Student: A lone tyrosine stands out among the mostly small or aliphatic residues at this site on a bacterial phage tail protein.

The target reads: MALTTERYIPDGGKVTVNSVDQSGSIKTVSPSAPRRSTKKINTLGGSATESQDRDKAGNYEVGLSVLDDRSKGNEVAGILGVLYAAYIGNNSLSALTIVPAGSTPGMSEYSYSSVEVVQCPPHGNMEADTEDEATVDVVLTAASVSSAALS

The starting minibinder reads: SMDFYKRAAEENRGSAGLVRVAYRARRAIIDQLEVDRDQASPEERRRNKREAKEALEFIADKLKGHDDDDSRAALRNVEAMAELFN

Computed backbone of the complex, before any changes:
Amino acid sequence: MALTTERYIPDGGKVTVNSVDQSGSIKTVSPSAPRRSTKKINTLGGSATESQDRDKAGNYEVGLSVLDDRSKGNEVAGILGVLYAAYIGNNSLSALTIVPAGSTPGMSEYSYSSVEVVQCPPHGNMEADTEDEATVDVVLTAASVSSAALS
Amino acid sequence: SMDFYKRAAEENRGSAGLVRVAYRARRAIIDQLEVDRDQASPEERRRNKREAKEALEFIADKLKGHDDDDSRAALRNVEAMAELFN
């Protein structure tokens, strides 16, 4: 079997929240785009499906698996606290950027706009006798996304 | 109140003390947001968020005087939280 370069390895990505690199606290990023609608047009010659162009897409969604990186004792300062505060206080994030394929010049940076935290539990999972760090599934929405090549 | 945490930051000049104050202020802000969601008027919510932002910015200013890893991490998270309350 001959393999060329088929895929990048996604573990080299970067996630920035409110202009702060949070890649060390985020295990996974699961982006989703809004679906486009279609309509069916029935004519005397038969029916056809025509996609609708819309001036605005629906919301993008970004799922995050976030480490509950509490410090020892009661001094918790991880990004989960920021996301939960945004959720409970109904405050938007000022910035969300994602670099999926690494920070080499020419690679894409995706900037999400109008980002809301729509689901964020206040703490991570619990599991007896585990060596795995606790995580929380956080859901974000964004009104739009743009991309640019990294310098 | 957020005044308590501002005074605590003024009194705890070492980096370990400031980091502890920052984390406790963050926890107090989250607790207040939870209470406010169910019980506060819109005017009270705006006031409490403004006070939270002011306290976080005050603590961030003190943290900038230190360059150890724990202080830099606390500073990043304090600034990210303060940015929620624009």
């Amino acid at each position: 079997m001959a393999l060329t370069t088929e895929r990048y390895i996604p573990d080299g990505g970067k996630v920035t929240v409110n202009s702060v690199d949070q890649s060390g606290s985020i295990k996974t990023v699961s982006p989703s785009a809004p679906r486009r609608s279609t309509k069916k047009i029935n004519t005397l010659g038969g029916s056809a499906t025509e996609s609708q162009d819309r001036d605005k897409a629906g919301n993008y969604e970004v799922g995050l698996s976030v480490l509950d990186d509490r410090s020892k004792g009661n001094e918790v300062a991880g990004i989960l606290g920021v996301l939960y505060a945004a959720y409970i206080g109904n405050n938007s994030l000022s910035a969300l950027t994602i670099v999926p394929a690494g920070s080499t010049p020419g690679m894409s940076e995706y900037s999400y706009s109008s980002v809301e935290v729509v689901q964020c539990p206040p703490h991570g999972n619990m599991e007896a006798d585990t060596e795995d760090e606790a995580t929380v599934d956080v859901v974000l929405t964004a009104a739009s996304v743009s991309s640019a090549a990294l310098s | 109140s957020m005044d308590f945490y501002k005074r605590a930051a003024e009194e705890n000049r070492g980096s370990a003390g400031l980091v502890r104050v920052a984390y406790r202020a963050r926890r107090a802000i989250i607790d207040q947001l939870e209470v406010d969601r169910d019980q506060a008027s819109p005017e009270e919510r705006r006031r409490n968020k403004r006070e939270a932002k002011e306290a976080l910015e005050f603590i961030a200013d003190k943290l900038k005087g230190h360059d150890d890893d724990d202080s830099r991490a606390a500073l990043r998270n304090v600034e990210a939280m303060a940015e929620l309350f624009n």

How do they meet?

Tutor: The structures and outcomes here are a model's predictions, plausible but unconfirmed by measurement. That tyrosine, target Y84, touches I30 and hydrogen-bonds to E34, both in binder helix 2. Helix 3 reaches target G89 and N91 through K49, while helix 4 covers target V82.

Student: What does R26→H in helix 2 do in the first round?

Tutor: It is expected to help, and becomes the running best. Arginine hydrogen-bonds to the backbone of target V76, whereas histidine rests against V76 and A77, and binder R27 now meets V76 too. A compact ring probably fits this surface better.

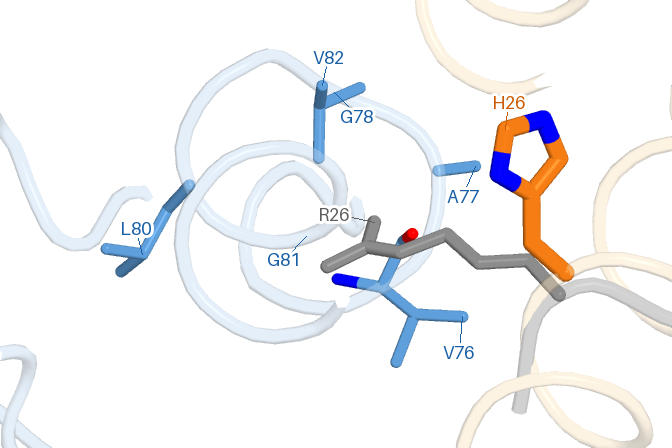
Binder R26→H near target V76 and A77, with the old side chain gray, the new one orange and target residues blue. Dashes in these pictures mark polar contacts in a single prediction; only those that persist from model to model count as bonds in the text.

Student: What about E83→D/F85→I in helix 4?

Tutor: Predicted affinity falls sharply. Binder E83 touches target N18 and hydrogen-bonds to S94, while binder F85 lies against target N91. The variant has no reliable placement, so neither substitution can be singled out.

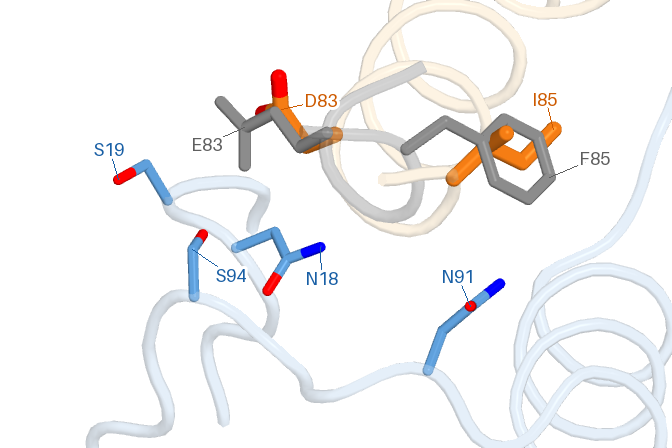
Binder E83→D/F85→I beside target N18, N91 and S94.

Student: And R27→H/R76→I?

Tutor: That is expected to hurt badly. In helix 2, H27 only grazes target V76. In helix 4, I76 keeps arginine's contact with target V20, but binder A80 loses its backbone hydrogen bond to target N18. Either loss might matter.

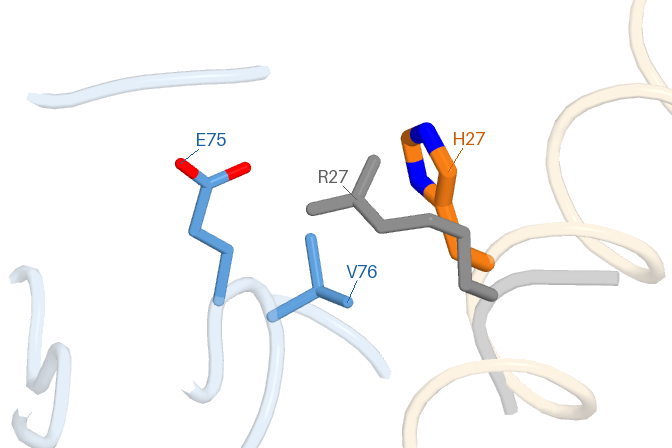
Binder R27→H beside target E75 and V76.

Student: How does N77→L in helix 4 fare?

Tutor: Predicted affinity drops steeply. Asparagine hydrogen-bonds to target Q22 and fits against A77 and G78; leucine merely brushes G78 and V82. Binder H26 and R27 also lose target V76. This position seems to need a small polar side chain.

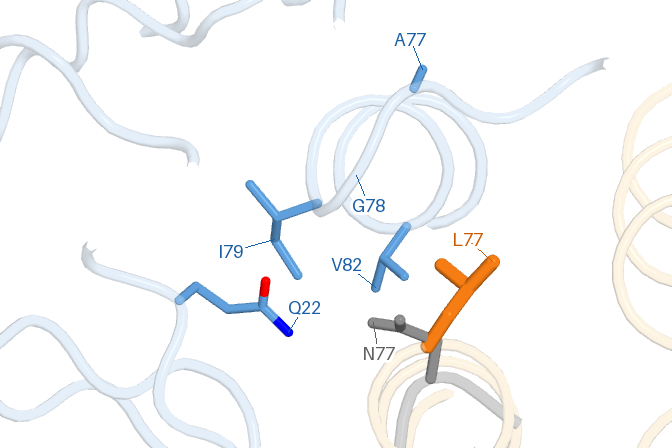
Binder N77→L among target Q22, A77, G78 and V82.

Student: What comes of Y23→K/E83→P?

Tutor: Predicted affinity rises, and both join H26 in the running best. In helix 2, tyrosine lies against target V76 and A77; lysine keeps V76 and hydrogen-bonds to the G73 backbone. Proline retains target N18 but gives up the bond to S94. Binder H26 trades target A77 for E75 and G81. Which substitution deserves the credit is unresolved.

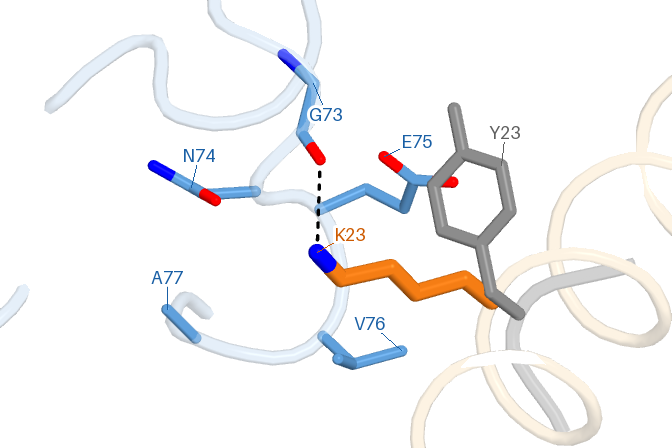
Binder Y23→K near target G73, V76 and A77.

Student: From there, what does L33→E/A73→S do?

Tutor: It is expected to hurt greatly, and the binder cannot be placed with confidence. Beforehand, L33 in helix 2 covers target A85 and I88, while binder A73 skims target V76 and A77. A charge on that nonpolar patch could be costly, though serine may contribute.

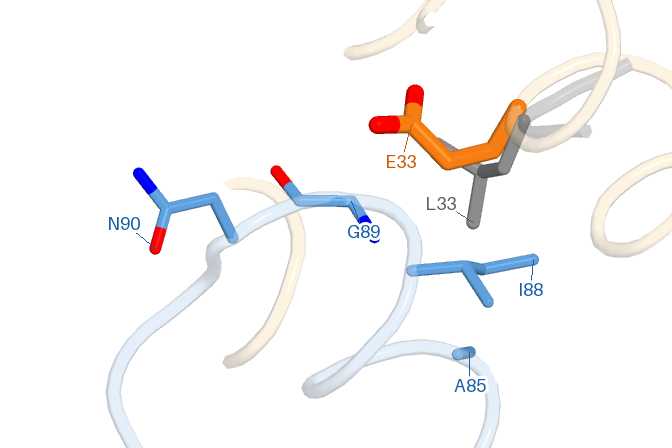
Binder L33→E, laid onto the earlier design's pose, near target A85 and I88.

Student: And R27→L/R76→L?

Tutor: A large fall in affinity is predicted. Binder L27 still touches target E75 but cannot form the salt bridge R27 now makes, and binder K23 loses its bond to target G73. Binder L76 stays against target V20. Positive charge may matter here, but neither arginine is replaced alone.

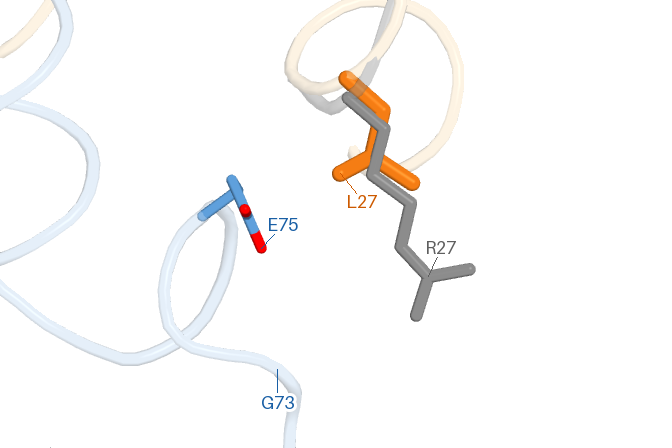
Binder R27→L beside target G73 and E75.

Student: What happens with K49→Y/P83→L?

Tutor: Predicted affinity falls a long way. Tyrosine preserves lysine's hydrogen bonds to target N91 and the G89 backbone, and leucine meets target N18 as proline does. Elsewhere, binder M81 loses target V82 and binder F85 loses target N91, suggesting that helix 4 sits less well.

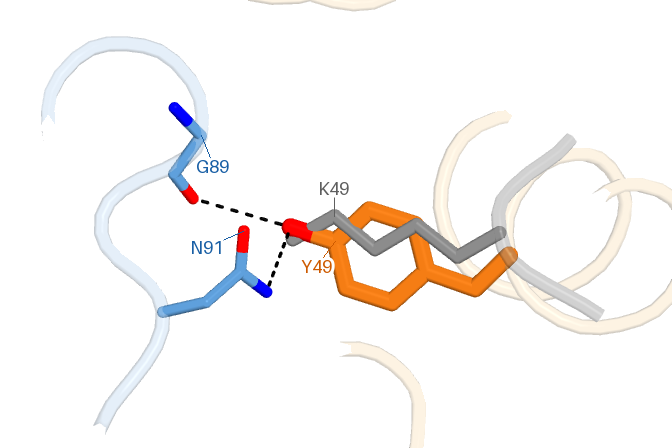
Binder K49→Y beside target G89 and N91.

Student: How about L33→F/N77→F?

Tutor: The pair is expected to hurt severely, leaving no trustworthy pose. In the running best, L33 meets target A85 and I88, and binder N77 hydrogen-bonds to the backbone of target E75 and G78. Phenylalanine's ring cannot supply those bonds and may crowd the site.

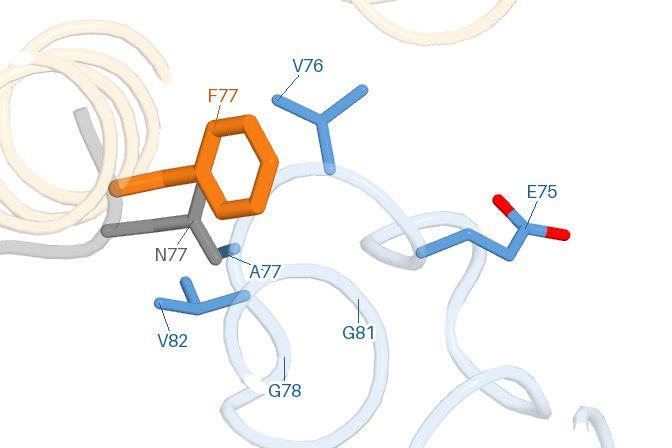
Binder N77→F among target E75, V76 and G78.

Student: And L33→F/L84→T?

Tutor: Again, predicted affinity plunges. Position 33 moves from target A85 and I88 to I88 and G89. In helix 4, L84 spans target V82, A85, A86 and N91; threonine touches A86 and L93 and bonds to N91 through its backbone, but leaves V82 and A85. Poorer nonpolar packing is a plausible cause.

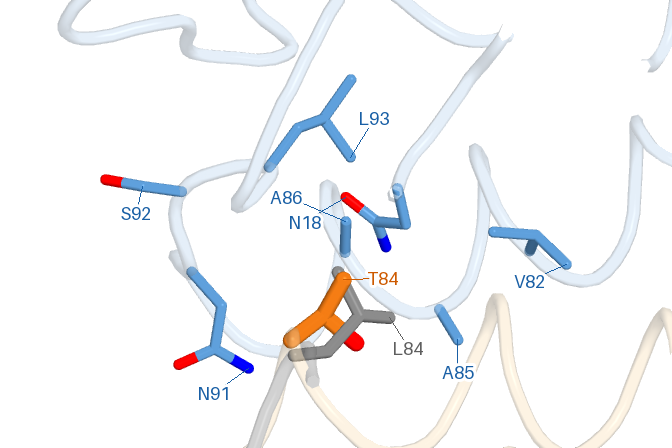
Binder L84→T among target V82, A85, A86 and L93.

Student: What does R13→P do?

Tutor: Predicted affinity is essentially unchanged, so the running best keeps arginine. Neither residue makes lasting contact with the target from this binder loop.

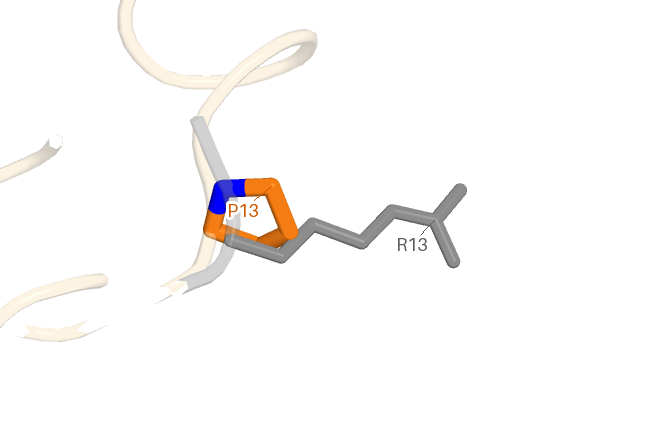
Binder R13→P, with no target residue close enough to draw.

Student: What about the round with K49→Y/A80→L?

Tutor: It is expected to hurt. Tyrosine again keeps lysine's hydrogen bonds. Binder A80 sits against target V20 and V82, and leucine adds V17, Q22 and I79. However, binder K23 loses target G73 and V76, so extra bulk may shift the binder.

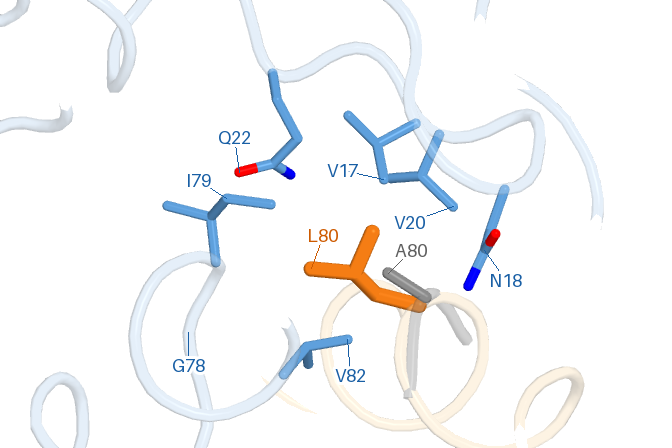
Binder A80→L among target V17, V20, I79 and V82.

Student: And R37→Y/A80→L?

Tutor: Predicted affinity falls here too. In helix 2, tyrosine settles against target I88, which arginine hardly reaches. Leucine makes the same additions, while binder H26 loses target E75 and G81. The shared leucine is suspect, though never tested alone.

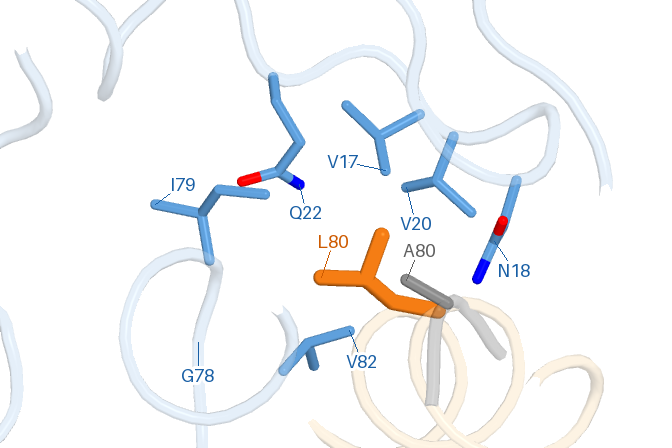
Binder A80→L near target N18, V20, Q22 and V82.

Student: How does L84→Q fare?

Tutor: Modelled affinity falls. Glutamine hydrogen-bonds to target N18 and the V82 backbone, but of leucine's packing partners it keeps only A86. The new bonds apparently do not repay the lost hydrophobic contact, which also fits the threonine variant.

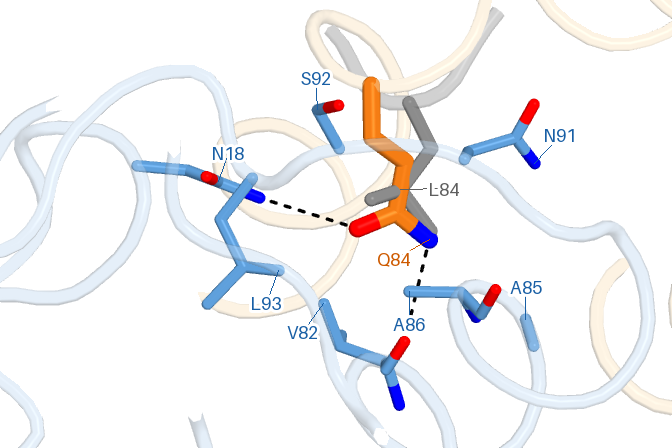
Binder L84→Q among target N18, V82, A85 and A86.

Student: What about H26→R?

Tutor: Restoring arginine is expected to hurt. Histidine's contacts with target E75, V76 and G81 give way to a hydrogen bond with the G78 backbone. Binder K23 loses its bond to target G73, and binder R27 its salt bridge. As in the first round, the ring seems to fit better.

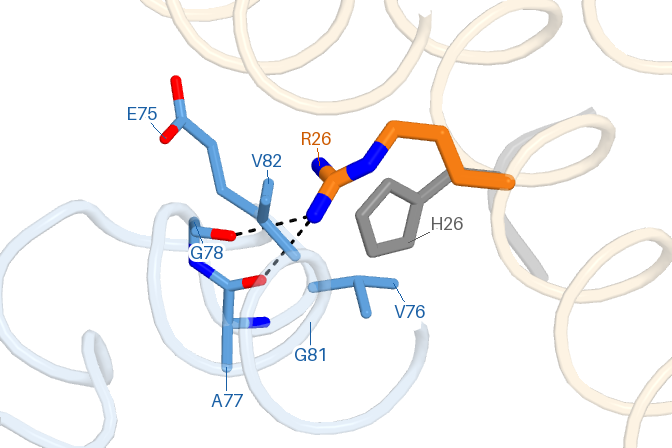
Binder H26→R near target E75, V76, G78 and G81.

Student: And L33→V/A80→Y?

Tutor: Predicted affinity falls heavily, with no dependable pose to explain why. Valine may be too short for target A85 and I88, or tyrosine too large for alanine's place beside target V20 and V82.

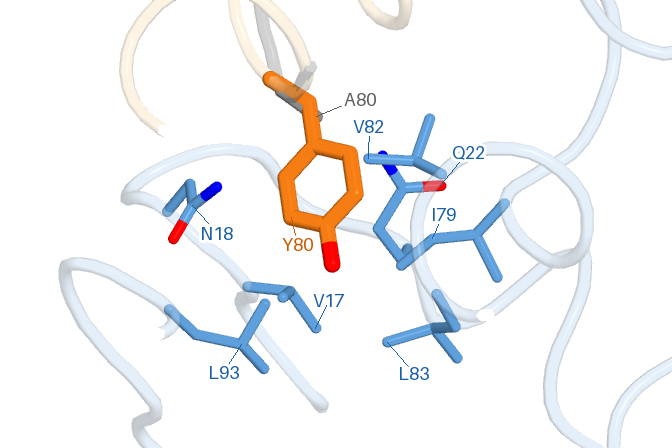
Binder A80→Y among target V17, N18, I79 and V82.

Student: Which design is best overall?

Tutor: The one carrying Y23→K/R26→H/E83→P, with a confidently modelled interface and predicted affinity far above the start.

Its sequence is: SMDFYKRAAEENRGSAGLVRVAKRAHRAIIDQLEVDRDQASPEERRRNKREAKEALEFIADKLKGHDDDDSRAALRNVEAMAPLFN

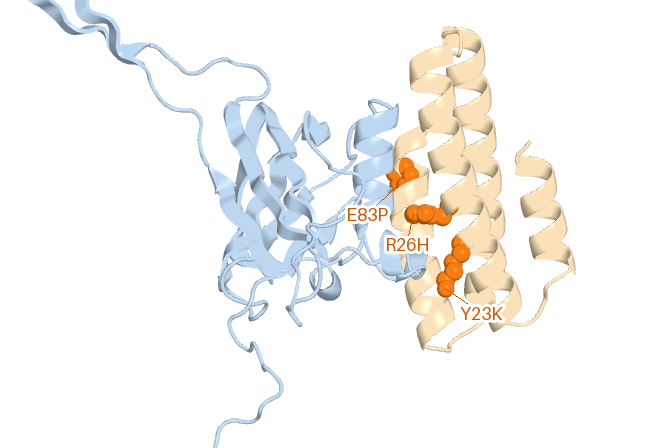
The final complex, with the target pale blue, the binder pale orange and the side chains of Y23→K/R26→H/E83→P as orange spheres.

Student: So what does this target want from a binder?

Tutor: The predictions favor aliphatic side chains along the target helix from G81 to I88, supplied by binder I30, L33, M81 and L84, with a small alanine at 80. Around target E75 to G78, they favor histidine at binder 26 and a compact hydrogen-bonding asparagine at 77. At the edges, binder K23, R27, E34 and K49 make polar links to target G73, E75, Y84 and N91, respectively.

Single substitutions argue against arginine at binder 26, leucine at 77 and glutamine at 84. Paired ones suggest, less directly, avoiding replacement of L33, bulk at 80, tyrosine at 49 and the joint loss of R27 and R76. Added contact at one position often comes with losses elsewhere, so the predictions favor side chains that let helices 2 and 4 stay seated together.